The target is a DUF4288 domain-containing protein from a Hyphomicrobiaceae bacterium.

Target sequence: MFSWLRRRDEQIYPKDEMGEALYRFCSNPGKLPAEVAVWYDVYFDAEADADAVAKVLEQRRIDVMRDHDEEPNEGYGPWNIDFELPVRARHIDLKMSHDQIGRLVADYRGKIATCDISKWDGDEDE

Starting minibinder: QDELEKELLALVRQFRKLKASGSADRAEGLEEISPEFIEVMERYAESSPPRRANRLSKLFDRVRNSQ

Backbone model:
Amino acid sequence: MFSWLRRRDEQIYPKDEMGEALYRFCSNPGKLPAEVAVWYDVYFDAEADADAVAKVLEQRRIDVMRDHDEEPNEGYGPWNIDFELPVRARHIDLKMSHDQIGRLVADYRGKIATCDISKWDGDEDE
Amino acid sequence: QDELEKELLALVRQFRKLKASGSADRAEGLEEISPEFIEVMERYAESSPPRRANRLSKLFDRVRNSQ
């Protein structure tokens, strides 16, 4: 009378950031798509660091939106990048991808302000 | 064109800041920004690459719908 009361399979949706994000996106495992978009909003103190990360991502054909926010929220620098990338809708892949992005951002002294999951459209660039 | 893109990004920033503020007028302010974004986006999309316009629209939607 205890595991079914949760209505959530913690093997599919572990109680960590990526598991919570996946559960918010689609709580029914049978309806999970093959891929999701993982969205990142990242801030840097220095423009050169934001540009370096953006260039790494662009080498991987990820479209990066750059912005200069002269009044960022407390604790964040003024140089912003925003991007999304497709990841298999499985926790292990989401966790690995999130860890890789986290390391890249941290190597350039950035801070991830937002990370969330949304529908992946399979957008073809033309 | 750069001017319209800067205006769109400024509206996104205003939305983010107002959403985070805890202000009593937050809901009213957020309601005012969305139609302004749409209006500027319509002008931007007439003369800008479709990919860039889609990216900006997605950005606003995500900021609007994020938790």
């Amino acid at each position: 009378m205890f595991s079914w009361l949760r209505r959530r399979d913690e093997q599919i949706y572990p109680k960590d950031e990526m598991g919570e994000a996946l559960y918010r996106f689609c709580s029914n495992p049978g309806k999970l798509p093959a891929e999701v978009a993982v969205w990142y909003d990242v801030y840097f103190d220095a423009e050169a660091d934001a540009d370096a990360v953006a260039k790494v991502l662009e080498q991987r054909r990820i479209d990066v939106m750059r912005d200069h926010d002269e009044e960022p929220n407390e604790g964040y620098g003024p140089w912003n990048i925003d991007f999304e990338l497709p990841v298999r809708a499985r926790h292990i892949d989401l966790k690995m991808s999130h860890d890789q992005i986290g390391r890249l951002v941290a190597d350039y002294r950035g801070k991830i302000a937002t990370c969330d999951i949304s529908k992946w459209d399979g957008d073809e660039d033309e | 064109q750069d001017e319209l893109e800067k205006e769109l990004l400024a509206l996104v920033r205003q939305f983010r800041k107002l959403k985070a503020s805890g202000s009593a007028d937050r809901a009213e302010g957020l309601e005012e920004i969305s139609p302004e974004f749409i209006e500027v986006m319509e002008r931007y999309a007439e003369s800008s690459p479709p990919r860039r316009a889609n990216r900006l629209s997605k950005l606003f939607d995500r900021v609007r719908n994020s938790q």

Every structure and every effect on binding described here is a computer prediction, not a measurement.

Q: What does Leu9Arg, in the binder's first helix, do to the starting design?

A: The modelled interaction gets weaker. Leu9 rests against the target's Asp67, so a positive charge might seem a natural fit, yet the mutant cannot be placed reliably on the target. The contacts do not explain why. The starting design remains the parent sequence, the best so far and the basis for the next mutant.

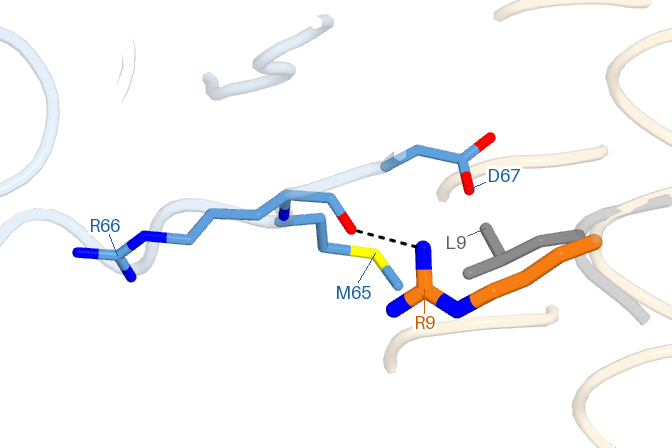
Leu9Arg near target Met65, Arg66 and Asp67, with the old side chain gray, the new one orange and target residues blue. In every panel, a dashed line is a polar contact in that particular model; only those that persist from model to model count as bonds in the text.

Q: How does Arg16Lys, further along helix 1, fare?

A: It strengthens the modelled interaction and enters the parent sequence. Like arginine, lysine forms salt bridges with target Asp41 and Asp82 and a hydrogen bond with Tyr43, but it also bonds to Asn80. Its compact charged tip may fit better among these strand residues. Meanwhile, the binder's Arg55 swaps its salt bridge from Asp82 to Asp63.

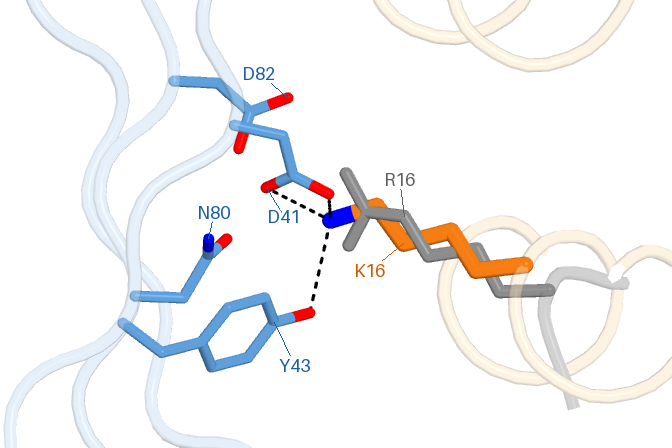
Arg16Lys with target Asp41, Tyr43, Asn80 and Asp82.

Q: What if Leu9Lys is combined with Arg55Phe and Lys58Arg in helix 3?

A: The modelled interaction gets stronger, and all three are carried forward. Position 9 leaves target Asp67 to touch Met65 and hydrogen-bond to the Arg66 backbone. Phe55 gives up arginine's polar bonds but lies against Trp39, Asp63, Val64, Met65 and Phe83, a largely nonpolar patch that plausibly suits a ring. Arg58 keeps the Glu84 salt bridge and adds one to Asp125. No single change can be given the credit.

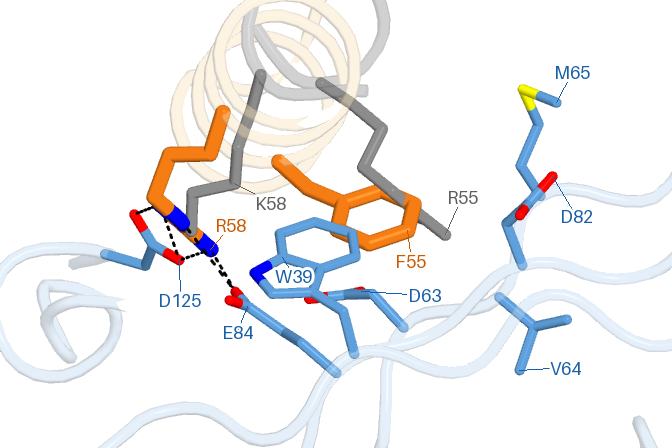
Arg55Phe and Lys58Arg with target Trp39, Asp63, Val64, Met65, Asp82, Glu84 and Asp125.

Q: What happens with Arg51Tyr, early in helix 3?

A: This mutant has a weaker modelled interaction and is dropped. Arg51 makes a salt bridge with target Asp63, bonds to the Arg61 backbone and touches Asp125. Tyrosine only grazes Asp63, and the binder shifts. These acidic loops seem to prefer a positive side chain.

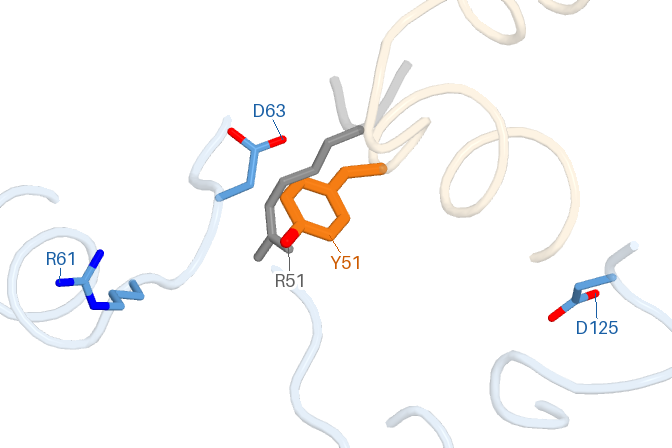
Arg51Tyr with target Arg61, Asp63 and Asp125.

Q: And Arg13Tyr, in helix 1?

A: The modelled interaction becomes much weaker, so Arg13 stays. Tyrosine touches target Asp67 and Asp69 and hydrogen-bonds to the latter, but the salt bridge with Asp67 is gone. Losing the polar link to Asp67, or accommodating a large ring, may be the cost.

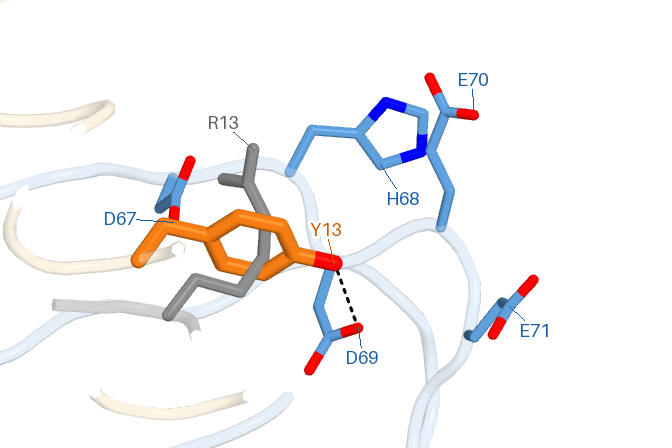
Arg13Tyr beside the target stretch from Asp67 to Glu71.

Q: How do Lys19Asn in helix 1 and Arg52Trp and Arg62Trp in helix 3 work together?

A: They greatly weaken the modelled interaction and are discarded. Trp52 lies on target Val64 and Met65 but lacks arginine's bond to the Val64 backbone. Trp62 still touches Trp39 but cannot make Arg62's salt bridge, here with Asp116. Asn19 hardly reaches the target, and the binder moves. Removing three positive charges near an acidic surface may be responsible.

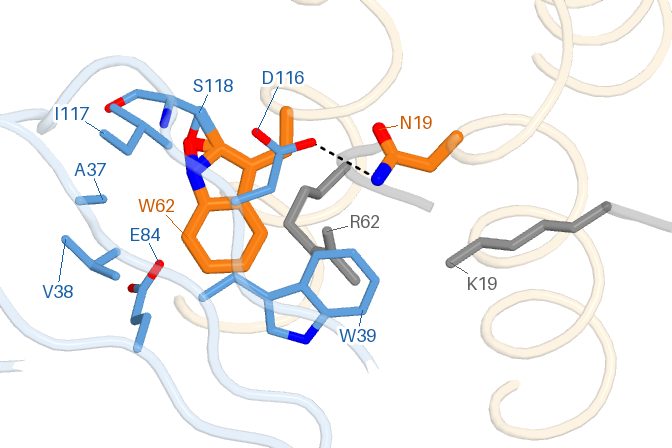
Arg62Trp and Lys19Asn near target Trp39, Glu84, Asp116 and Ser118.

Q: What comes of Lys16Ser, Lys19Met and Arg58Leu?

A: The modelled interaction is far weaker, and the parent sequence stands. No dependable binding position emerges. Lys19 has no lasting contact to lose, but serine cannot replace Lys16's salt bridges to target Asp41 and Asp82, nor leucine those of Arg58 to Glu84 and Asp125. Either loss could matter.

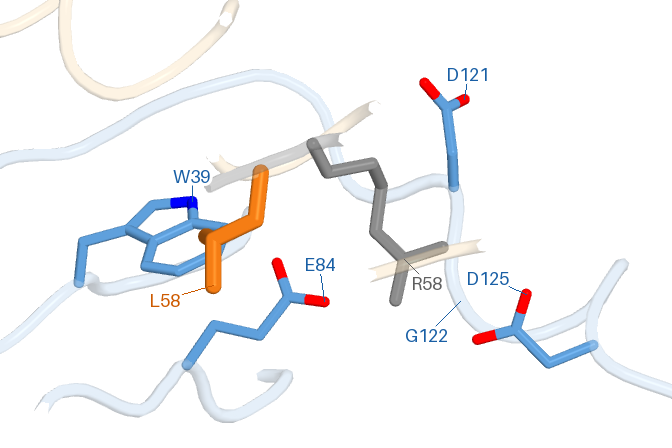
Arg58Leu, overlaid on the parent's pose, near target Trp39, Glu84, Asp121 and Asp125.

Q: What about Arg13His?

A: The modelled interaction is about the same, and arginine is retained. Histidine replaces the salt bridge to target Asp67 with a hydrogen bond and still rests on Asp69. Set beside tyrosine, this suggests that a polar link to Asp67 matters more than a full charge.

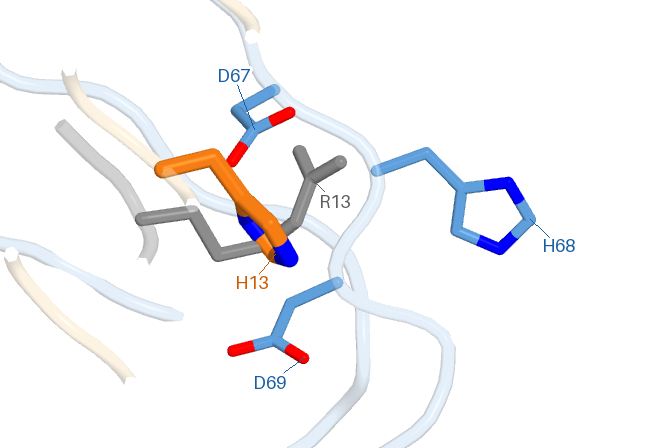
Arg13His with target Asp67, His68 and Asp69.

Q: What is the effect of Arg51Lys, Arg52Lys and Leu59Ile, all in helix 3?

A: The modelled interaction weakens sharply, and the mutant is set aside. It has no trustworthy placement. In the parent, the arginines bond to the backbone of target Arg61 and Val64, while Leu59 touches Trp39, Met65 and Asp82. Lysine preserves charge but not arginine's reach or broad hydrogen-bonding tip, which may matter, though no change is isolated.

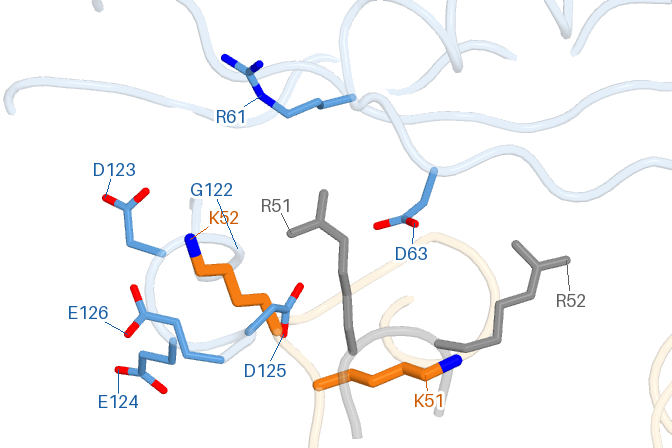
Arg51Lys and Arg52Lys, overlaid on the parent's pose, near target Arg61, Asp63 and Asp125.

Q: How does Lys17His, in helix 1, turn out?

A: A stronger modelled interaction brings it into the parent sequence. Histidine keeps lysine's bond to the backbone of target Glu71 and trades the Asp69 salt bridge for a hydrogen bond and close packing. The ring may sit more snugly against this loop.

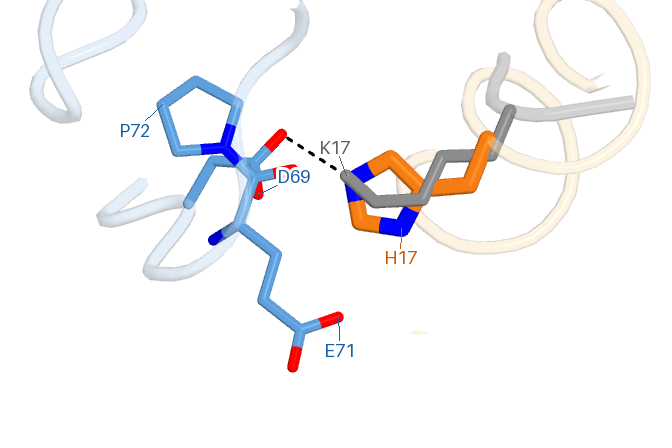
Lys17His with target Asp69, Glu71 and Pro72.

Q: What do Arg52Leu, Phe55Leu and Arg62Tyr do to helix 3?

A: They leave the modelled interaction much weaker, and none is kept. Leu52 touches target Met65 but loses the Val64 backbone bond. Leu55 lies on Trp39, Met65 and Asp82, away from Val64 and Phe83. Tyr62 holds no lasting contact, whereas arginine engages Trp39, Glu84, Ser118 and Lys119. The binder shifts, perhaps because several anchors go at once.

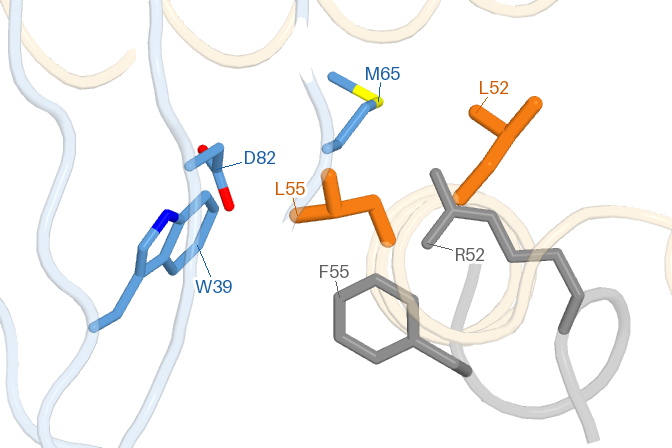
Phe55Leu and Arg52Leu with target Trp39, Met65 and Asp82, the old binder overlaid on the new pose.

Q: What happens when Val12Ile and Phe15Ala in helix 1 accompany Leu59Ile?

A: The modelled interaction gets stronger, and this becomes the parent sequence. The larger Ile12 packs against target Met65, which valine only brushes. Ile59 keeps Met65 and Asp82 but lets go of Trp39, and neither residue at position 15 steadily touches the target. Better nonpolar cover for Met65 is a plausible but unproven cause. Ile59 is evidently tolerated here, which points to the lysines in its earlier mutant.

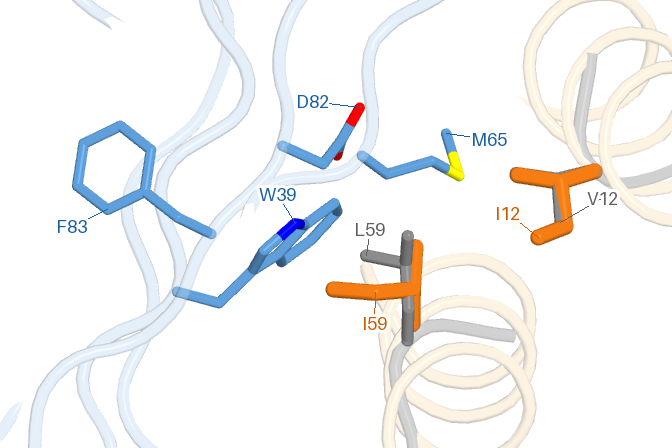
Leu59Ile and Val12Ile with target Trp39, Met65, Asp82 and Phe83.

Q: How does a mutant with Ile12Met, His17Tyr and Arg58Thr compare?

A: Its modelled interaction is far weaker, so it goes no further. With no reliable pose, the new contacts are unknown. The changes replace Ile12 on target Met65, His17 on the Asp69 loop and Arg58 on Glu84, where short, neutral threonine cannot form a salt bridge.

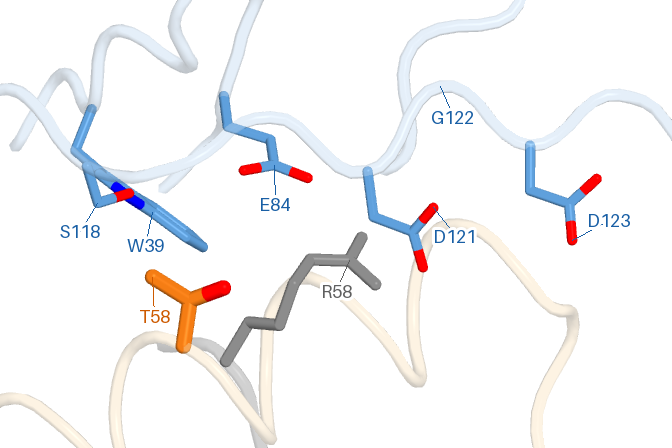
Arg58Thr near target Trp39, Glu84, Ser118 and Asp121.

Q: What does Arg58Leu do alone?

A: It greatly weakens the modelled interaction and is rejected. Arg58 both lies along target Glu84 and pairs with its charge, and with leucine the binder finds no convincing position. That salt bridge is probably important, and its loss could account for the earlier Leu58 and Thr58 results.

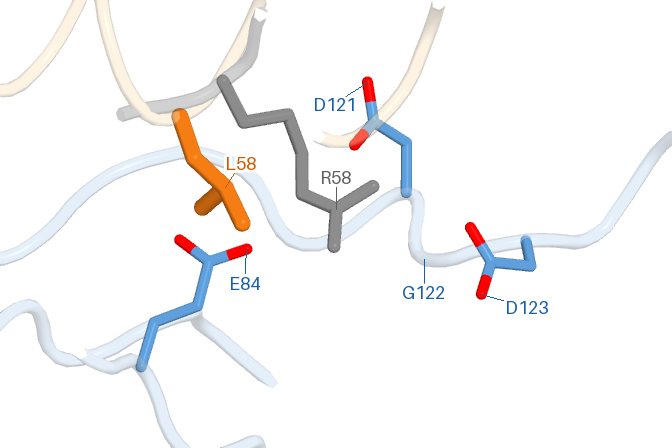
Arg58Leu, overlaid on the parent's pose, near target Glu84 and Asp121 to Asp123.

Q: What about Ala20Val, in helix 1?

A: The modelled interaction is essentially unchanged, and alanine stays. Both side chains merely skim target Asn73, so the extra bulk seems to find little to grip.

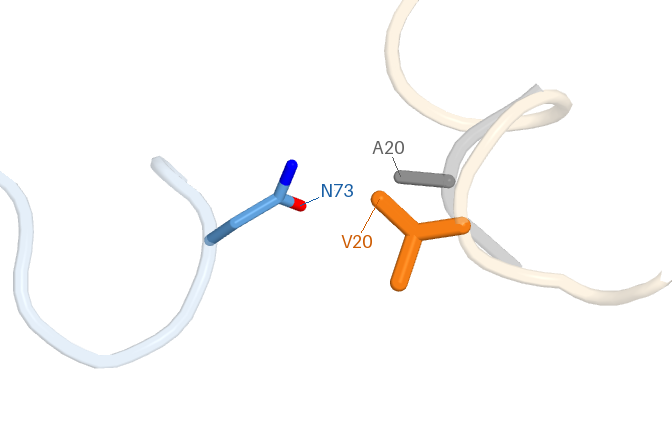
Ala20Val beside target Asn73.

Q: Where do Arg52Ile, Phe55Lys and Val63Ala take the design?

A: To a much weaker modelled interaction, so the parent sequence remains. Ile52 loses the bond to the target's Val64 backbone, and Ala63 no longer reaches Trp39. Lys55 touches only Asp63, giving up Val64, Met65 and Phe83. The binder's Arg62 also moves from Glu84 to Asp82. Lost packing along helix 3 probably contributes.

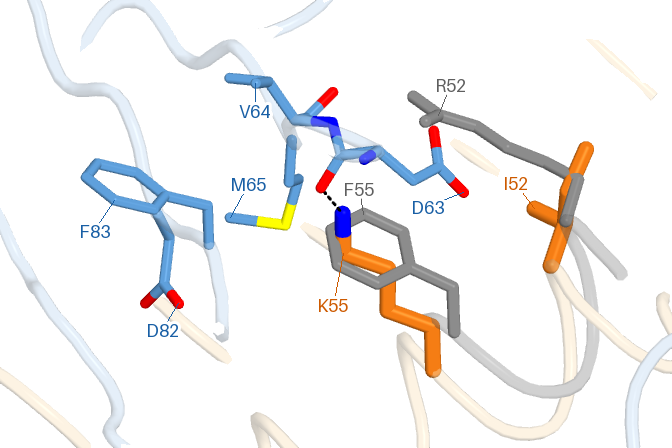
Phe55Lys and Arg52Ile with target Asp63, Val64, Met65, Asp82 and Phe83.

Q: What if His17Lys restores the original residue?

A: The modelled interaction holds about level, and histidine is retained. Lysine regains the salt bridge with target Asp69 and keeps the Glu71 backbone bond. Histidine's earlier advantage may therefore be small or depend on the rest of the sequence.

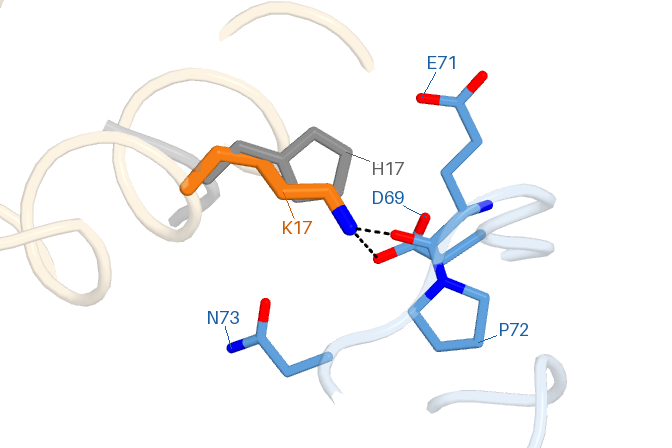
His17Lys with target Asp69, Glu71, Pro72 and Asn73.

Q: How do Arg58Lys and Arg62His fare with Ser66Val, in the loop after helix 3?

A: The modelled interaction is far weaker, and the changes are dropped. The pose becomes uncertain. In the parent, both arginines pair with target Glu84, and Ser66 touches Trp39. Lys58 reaches Glu84 in the starting design, so suspicion leans toward the shorter, mostly neutral His62, although none is tested alone.

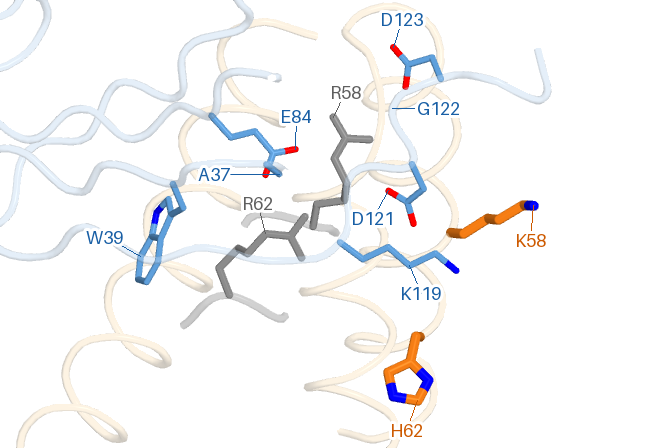
Arg58Lys and Arg62His, overlaid on the parent's pose, near target Trp39, Glu84, Lys119 and Asp121.

Q: What results from Arg13Lys, Phe55Trp and Arg62Tyr?

A: The modelled interaction gets much weaker, and the parent sequence is kept. The binder sits differently, with Lys13 pairing with target Asp69 instead of Asp67. Trp55 lies on Trp39, Met65 and Asp82 rather than Val64 and Phe83. Tyr62 again makes no lasting contact, forfeiting the Glu84 salt bridge. Any of these could contribute.

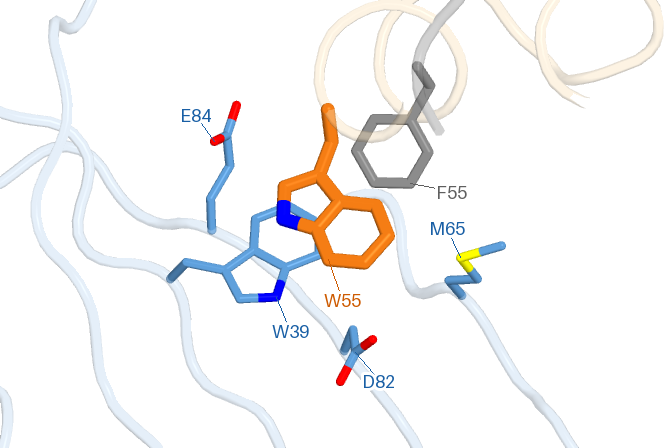
Phe55Trp with target Trp39, Met65, Asp82 and Glu84, the old binder overlaid on the new pose.

The best design carries Leu9Lys, Val12Ile, Phe15Ala, Arg16Lys, Lys17His, Arg55Phe, Lys58Arg and Leu59Ile. Its modelled interaction is far stronger than the starting design's, and its interface is predicted with confidence.

Final sequence: QDELEKELKALIRQAKHLKASGSADRAEGLEEISPEFIEVMERYAESSPPRRANFLSRIFDRVRNSQ

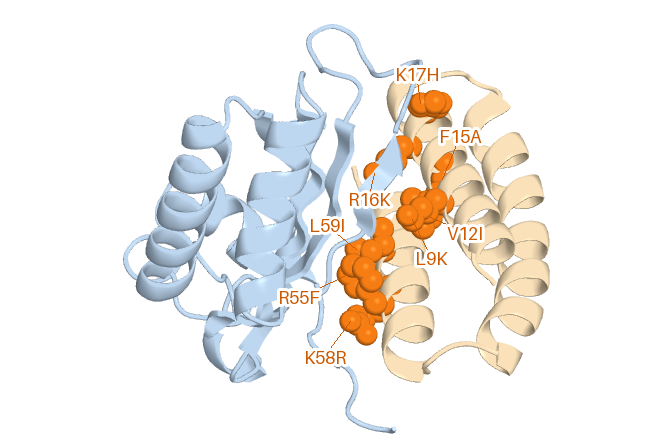
The final complex, with the target pale blue, the binder pale orange and side chains that differ from the start as orange spheres.

The predictions favor a binder that covers the target's Met65 with nonpolar side chains and meets the surrounding acids with positive or hydrogen-bonding ones. On helix 1, they favor Lys16 for target Asp41, Asp82 and Asn80, arginine or histidine at 13 for Asp67, and histidine or lysine at 17 for the Asp69 loop. On helix 3, they favor Arg51 for Asp63 and a long, positive side chain at 58 for Glu84.

With less certainty, since these positions only change in groups, they favor Ile12, Phe55 and Ile59 around target Met65, Val63 on Trp39, Lys9 and Arg52 for backbone bonds, and Arg62 for Glu84 and the nearby Ser118 and Lys119.

The changes to avoid are arginine at 9, tyrosine at 13 or 51, and leucine at 58, along with combinations that replace Arg52 or Arg62. Valine at 20 brings no predicted gain.